Researcher: The target is an RNA-binding protein from Cytophagales, possibly just one domain of it: MNKFKPRYTERTRNQSTSSVKEVLEKYLEIYRLKESFDETYVTAHWEKIMGKPIASRTTSVFVKGNTLYVQLDSAPLREELVRAKGKILEMVNAEMGKTLVTDIVYF

The starting binder is an antibody Fv: VH: EVQLVESGGGLMRPGGSLKLSCAASGFTISDFSMSWVRQTPEKRLEWVAYIQAELGITYYADTEKGRFTISRDNAKNTLYLQLSSLKIEDTAMYYCVRISKKSSDMAYWGQGTSVTVSS VL: DIKMTQSPSSMYASLGERVTFTCKASQDISNYLSWFQQRPGKSPKTLIYRASTLMDGVPSRFSGSGSGQDYSLTISSLEYEDMGVYFCLQQATETFTFGGGTKLELK

How does it sit?

Modeller: All structures and binding outcomes here are computed, not measured in an assay. Numbering is sequential along each chain, with H: marking the heavy chain, L: the light chain and no prefix the target.

H:Tyr50, H:Tyr59 and L:Phe96 gather around the target's Pro53. H:Gln52 hydrogen-bonds to the target backbone, while H:Leu55 and H:Ile57 lie against a largely hydrophobic helical surface. The light chain meets the charged Glu47, Lys52 and Arg57.

Researcher: The first step is H:Y50R/H:I57L. The tyrosine rests on Pro53, and the isoleucine on Ile54, Leu77 and Glu80. Does this make a better binder?

Modeller: No, it is predicted to make a far worse one. No reliable pose emerges. Arginine may be a poor partner for the nonpolar proline ring, but leucine's different branching could also contribute.

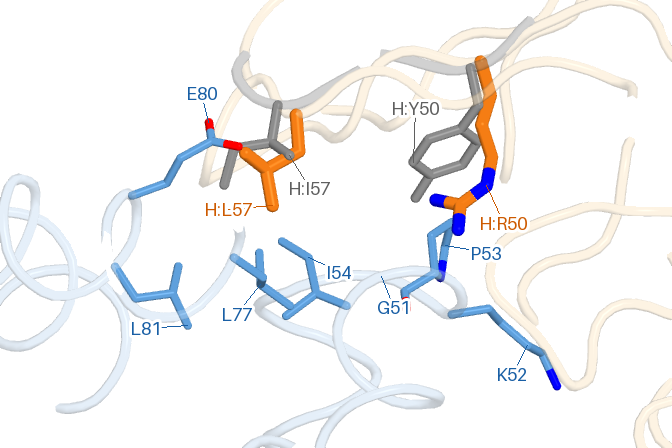
H:Y50R/H:I57L overlaid on the earlier pose near Pro53, Ile54, Leu77 and Glu80, with old side chains gray, new ones orange and target residues blue. The close-ups each come from a single predicted structure, whose polar contacts are dashed; the text follows the consensus of the predictions, so the two can differ.

Researcher: Next is L:A92D/L:E94I. L:Ala92 grazes Ser56. L:Glu94 contacts Pro53, forms a salt bridge with Arg57 and hydrogen-bonds to Ser56 through its backbone. Is the variant better, worse or the same as the baseline?

Modeller: Far worse, in the prediction. The binder cannot be placed with confidence. Losing the salt bridge is one plausible cost, and accommodating a new charge at L:92 is another.

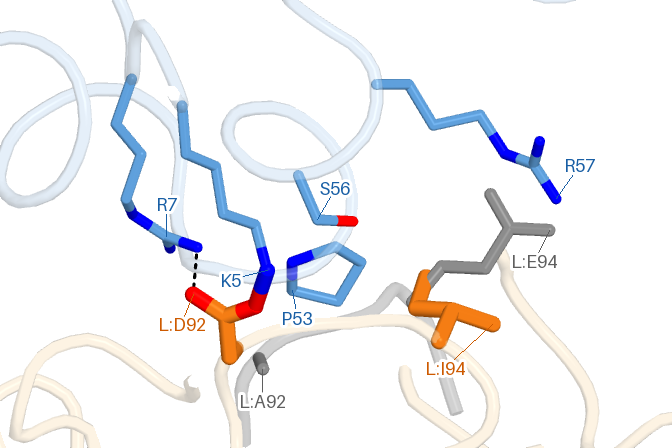
L:A92D/L:E94I near the target's Pro53, Ser56 and Arg57.

Researcher: H:Y50H alone replaces the tyrosine on Pro53. How does predicted affinity change?

Modeller: It falls, and the pose is uncertain. Proline stacks well against electron-rich aromatic rings, so histidine's smaller, more polar ring probably offers a poorer surface.

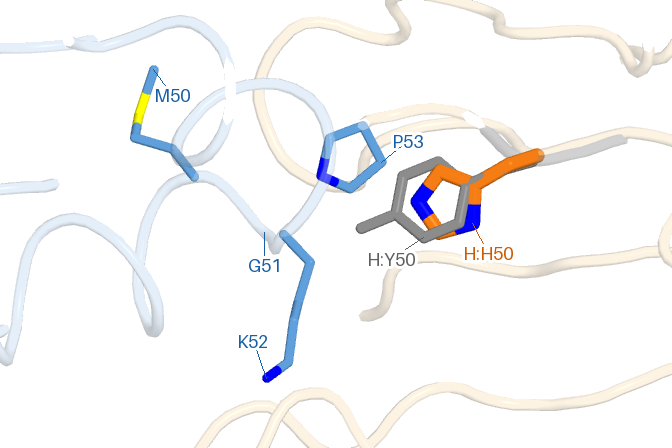
H:Y50H overlaid on the earlier pose, beside target residues Met50 to Pro53.

Researcher: L:R50M removes an arginine that forms a salt bridge with Glu47 but also sits near the positive Lys52. Does the variant gain or lose affinity?

Modeller: Neither; computed affinity is about unchanged. Methionine makes no lasting contact with the target, so the lost attraction and the relieved repulsion may cancel. The starting design remains the baseline.

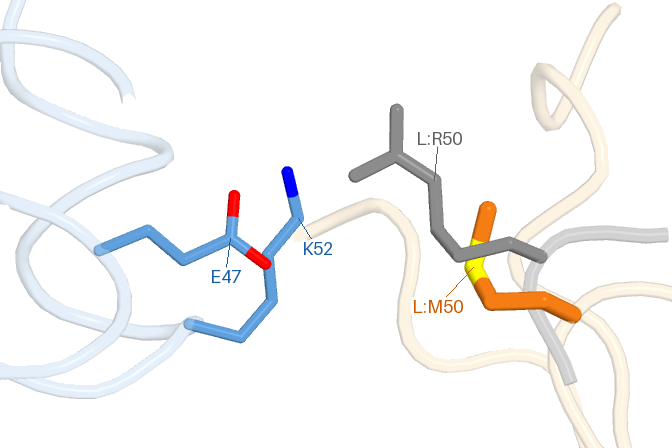
L:R50M with the target's Glu47 and Lys52.

Researcher: H:Tyr59 lies against Pro53 and Ile54, and L:Phe96 against Pro53. Is H:Y59T/L:F96Y positive, negative or null for affinity?

Modeller: Strongly negative, the prediction says. There is no dependable pose to inspect. Threonine offers less nonpolar surface, and the added hydroxyl at L:96 may crowd the proline, but their effects cannot be separated.

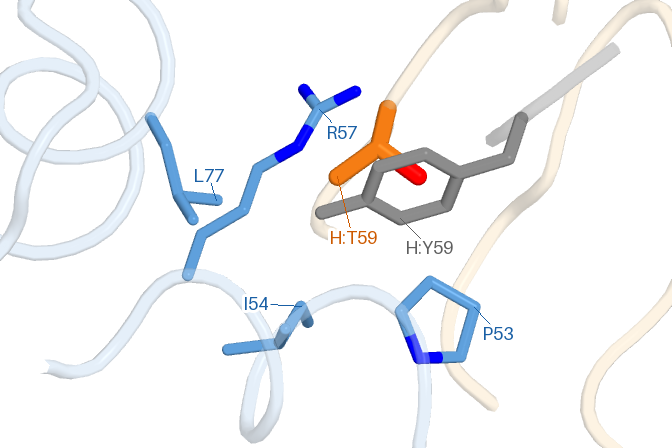
H:Y59T with the target's Pro53, Ile54, Arg57 and Leu77.

Researcher: H:Gln52 hydrogen-bonds to the Ile49 backbone and touches Met50 and Ile54. Before I put H:Q52N on the order sheet, does it hurt binding?

Modeller: Yes, predicted binding suffers badly, and no convincing arrangement appears. Asparagine keeps the amide but is one carbon shorter. A helical backbone has little freedom to move toward it, so the hydrogen bond is probably out of reach.

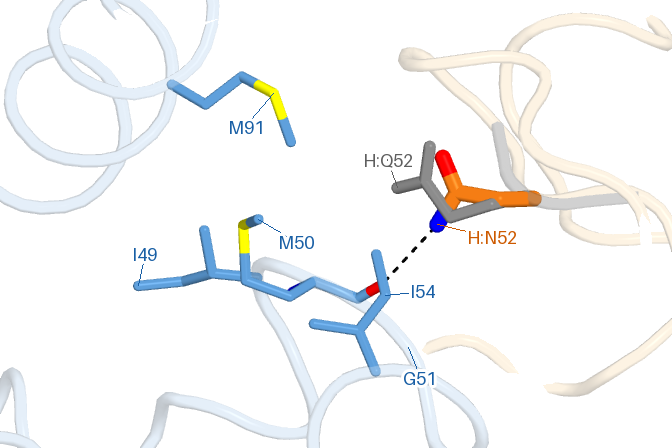
H:Q52N with the target's Ile49, Met50 and Ile54.

Researcher: H:I57E/L:E94D changes the isoleucine on Ile54, Leu77 and Glu80, along with the glutamate paired with Arg57. Does that improve the binder?

Modeller: No, it is modelled as far worse, with no settled pose. Glutamate at H:57 would bring a negative charge close to hydrophobic residues and Glu80. The shorter aspartate might also reach Arg57 less easily.

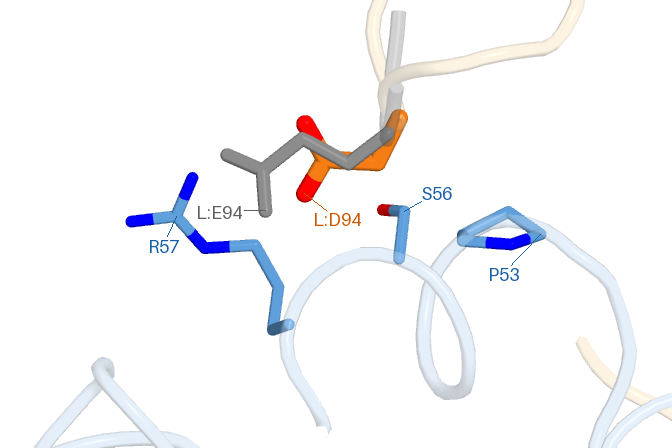
L:E94D overlaid on the earlier pose near Pro53, Ser56 and Arg57.

Researcher: H:Lys101 only brushes Lys48, while L:Tyr32 hydrogen-bonds to Glu47 and leans on both Glu47 and Lys52. Is H:K101Q/L:Y32Q better, worse or the same?

Modeller: Better in predicted binding, so it becomes the baseline. H:Gln101 still only brushes Lys48, and L:Gln32 hydrogen-bonds to Lys52. A flexible amide may suit this charged patch better than a bulky ring, though neither mutation is tested alone.

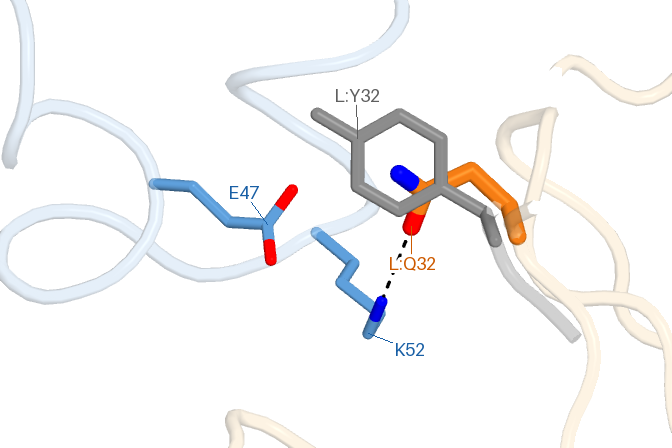
L:Y32Q with the target's Glu47 and Lys52.

Researcher: H:Q101K/H:S104G reverts the glutamine that skims Lys48 and removes a serine side chain now resting against Glu47 and Lys52. What happens to predicted affinity?

Modeller: It rises, giving a baseline that carries L:Y32Q and H:S104G. H:Lys101 has only marginal contact with Lys48, as does H:Gly104 with Lys52, so the contacts do not explain the gain. Glycine might give the loop more freedom, or its neighbours more room.

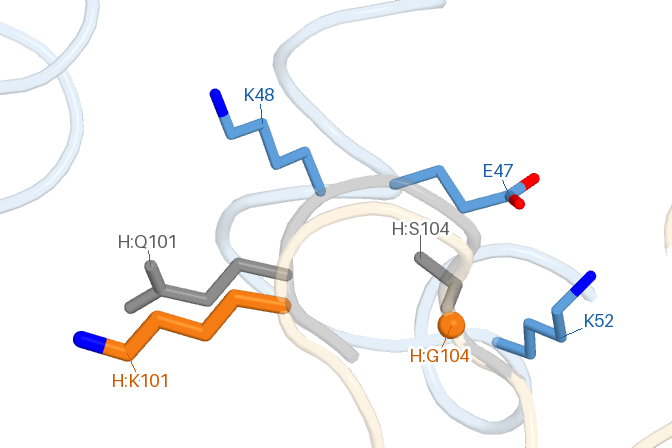
H:Q101K/H:S104G with the target's Glu47, Lys48 and Lys52.

Researcher: H:Y50Q/L:F96N swaps two rings that touch Pro53 for amides. How do you rate it for affinity?

Modeller: Most likely negative, by a wide predicted margin. No trustworthy pose remains. Polar amides presumably cannot replace the broad aromatic faces around the proline.

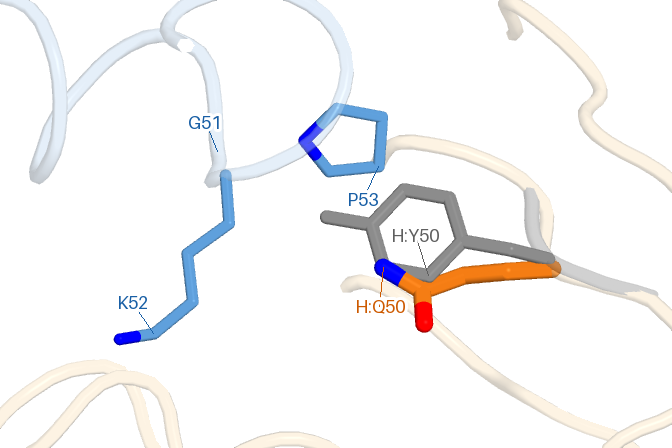
H:Y50Q overlaid on the earlier pose near Gly51, Lys52 and Pro53.

Researcher: H:Y50H/L:E94S alters that same tyrosine on Pro53, plus the glutamate engaging Pro53, Ser56 and Arg57. Before I order it, does it harm binding?

Modeller: Yes, binding is expected to suffer greatly. The binder adopts a different pose, in which H:His50 has no consistent partner and L:Ser94 just reaches Val82 and Arg83. Weakening both the proline contact and the salt bridge may leave too little to hold the original arrangement.

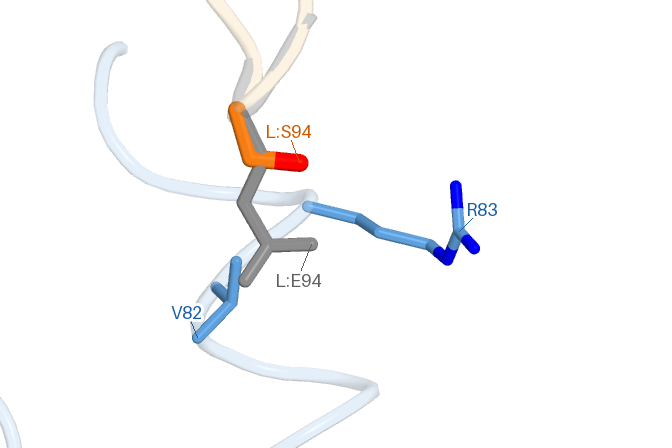
L:E94S near Val82 and Arg83, with the earlier binder overlaid on the variant's pose.

Researcher: In this baseline, H:Ile57 contacts Glu80 and L:Gln91 contacts Lys52. Does H:I57W/L:Q91E make a better binder?

Modeller: No, a far worse one by prediction, and its placement is unresolved. Tryptophan may be too bulky here. Glutamate beside lysine looks attractive, but partly burying a charge can cost more than the pairing returns.

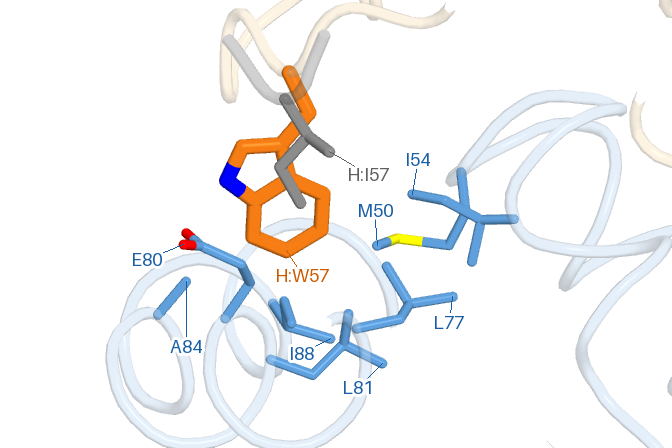
H:I57W with the target's Ile54, Leu77, Glu80 and Leu81.

Researcher: H:Leu55 nestles against Met50, Lys87, Ile88 and Met91, and L:Gln32 currently hydrogen-bonds to Glu47 and Lys52. How does H:L55I/L:Q32Y compare with the baseline?

Modeller: Its computed binding is far worse. H:Ile55 trades Lys87 for Ala84, and L:Tyr32 resumes its original contacts. L:Gln91 and the H:Gly104 backbone even gain hydrogen bonds to Lys52, so added bonds are no guarantee of improvement. Isoleucine's branch near the backbone may fit poorly, the returning tyrosine may undo an earlier benefit, or both.

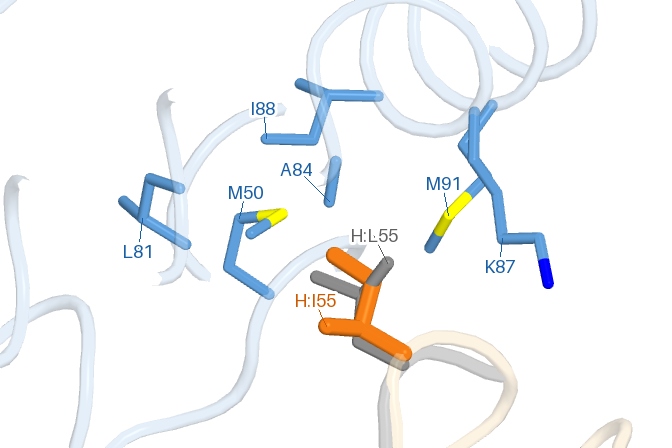
H:L55I with the target's Met50, Ala84, Lys87, Ile88 and Met91.

Researcher: H:Y59V replaces a tyrosine whose contact is now Pro53. Describe the change in predicted affinity.

Modeller: It rises, and the mutation joins the baseline. Valine touches Pro53 and Arg57. The framework residue H:Trp47 now reaches Pro53, while H:Tyr50 gains contact with Ile54 and a hydrogen bond to the Met50 backbone. In exchange, H:Glu54 leaves Lys87, and L:Glu94 loses its Pro53 contact and its salt bridge with Arg57. The compact nonpolar side chain seems to let the target settle differently among the remaining rings.

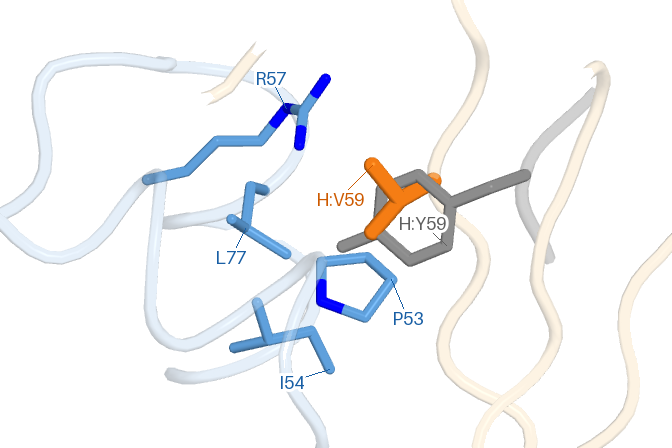
H:Y59V with the target's Pro53, Ile54, Arg57 and Leu77.

Researcher: L:Thr93 makes only glancing contact with Ser56. Does L:T93N gain or lose affinity?

Modeller: Neither; modelled affinity stays about level, and the baseline keeps threonine. Asparagine touches Ser56 just as lightly, which suggests that neither contributes much.

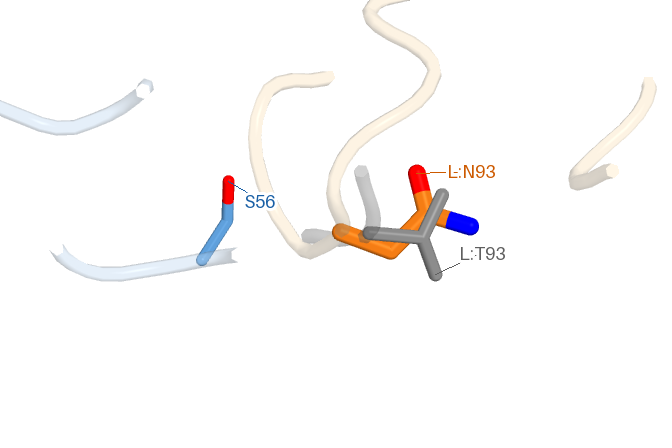
L:T93N beside the target's Ser56.

Researcher: Which design comes out best overall?

Modeller: The one carrying H:Y59V/H:S104G/L:Y32Q: VH: EVQLVESGGGLMRPGGSLKLSCAASGFTISDFSMSWVRQTPEKRLEWVAYIQAELGITVYADTEKGRFTISRDNAKNTLYLQLSSLKIEDTAMYYCVRISKKSGDMAYWGQGTSVTVSS VL: DIKMTQSPSSMYASLGERVTFTCKASQDISNQLSWFQQRPGKSPKTLIYRASTLMDGVPSRFSGSGSGQDYSLTISSLEYEDMGVYFCLQQATETFTFGGGTKLELK

It is predicted to bind far better than the start, and its interface is modelled with confidence.

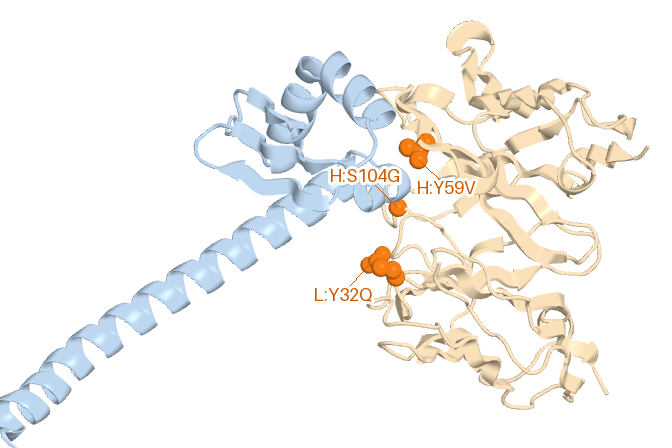
The whole final complex, with the target pale blue, the binder pale orange and side chains that differ from the start as orange spheres.

Researcher: So what does this target want from a binder?

Modeller: The predictions favor aromatic rings around Pro53, from H:Tyr50, L:Phe96 and H:Trp47, with a compact valine at H:59. They favor glutamine's reach at H:52 for the Ile49 backbone. Aliphatic side chains cover the helical surface, with H:Leu55 against Met50, Ile88 and Met91, and H:Ile57 against Ile54 and Leu81.

Near Lys52, the preferred combination is neutral glutamines at L:32 and L:91 with glycine at H:104, although the evidence comes from paired mutations. Glutamate is the safest choice at L:94, beside Arg57, but its replacements are also all paired, and the best design manages without its salt bridge.

The clearest things to avoid are histidine at H:50 and a shortened amide at H:52. With less certainty, the predictions also argue against stripping the rings at H:50 and L:96 for polar side chains, and against charge or great bulk at H:57.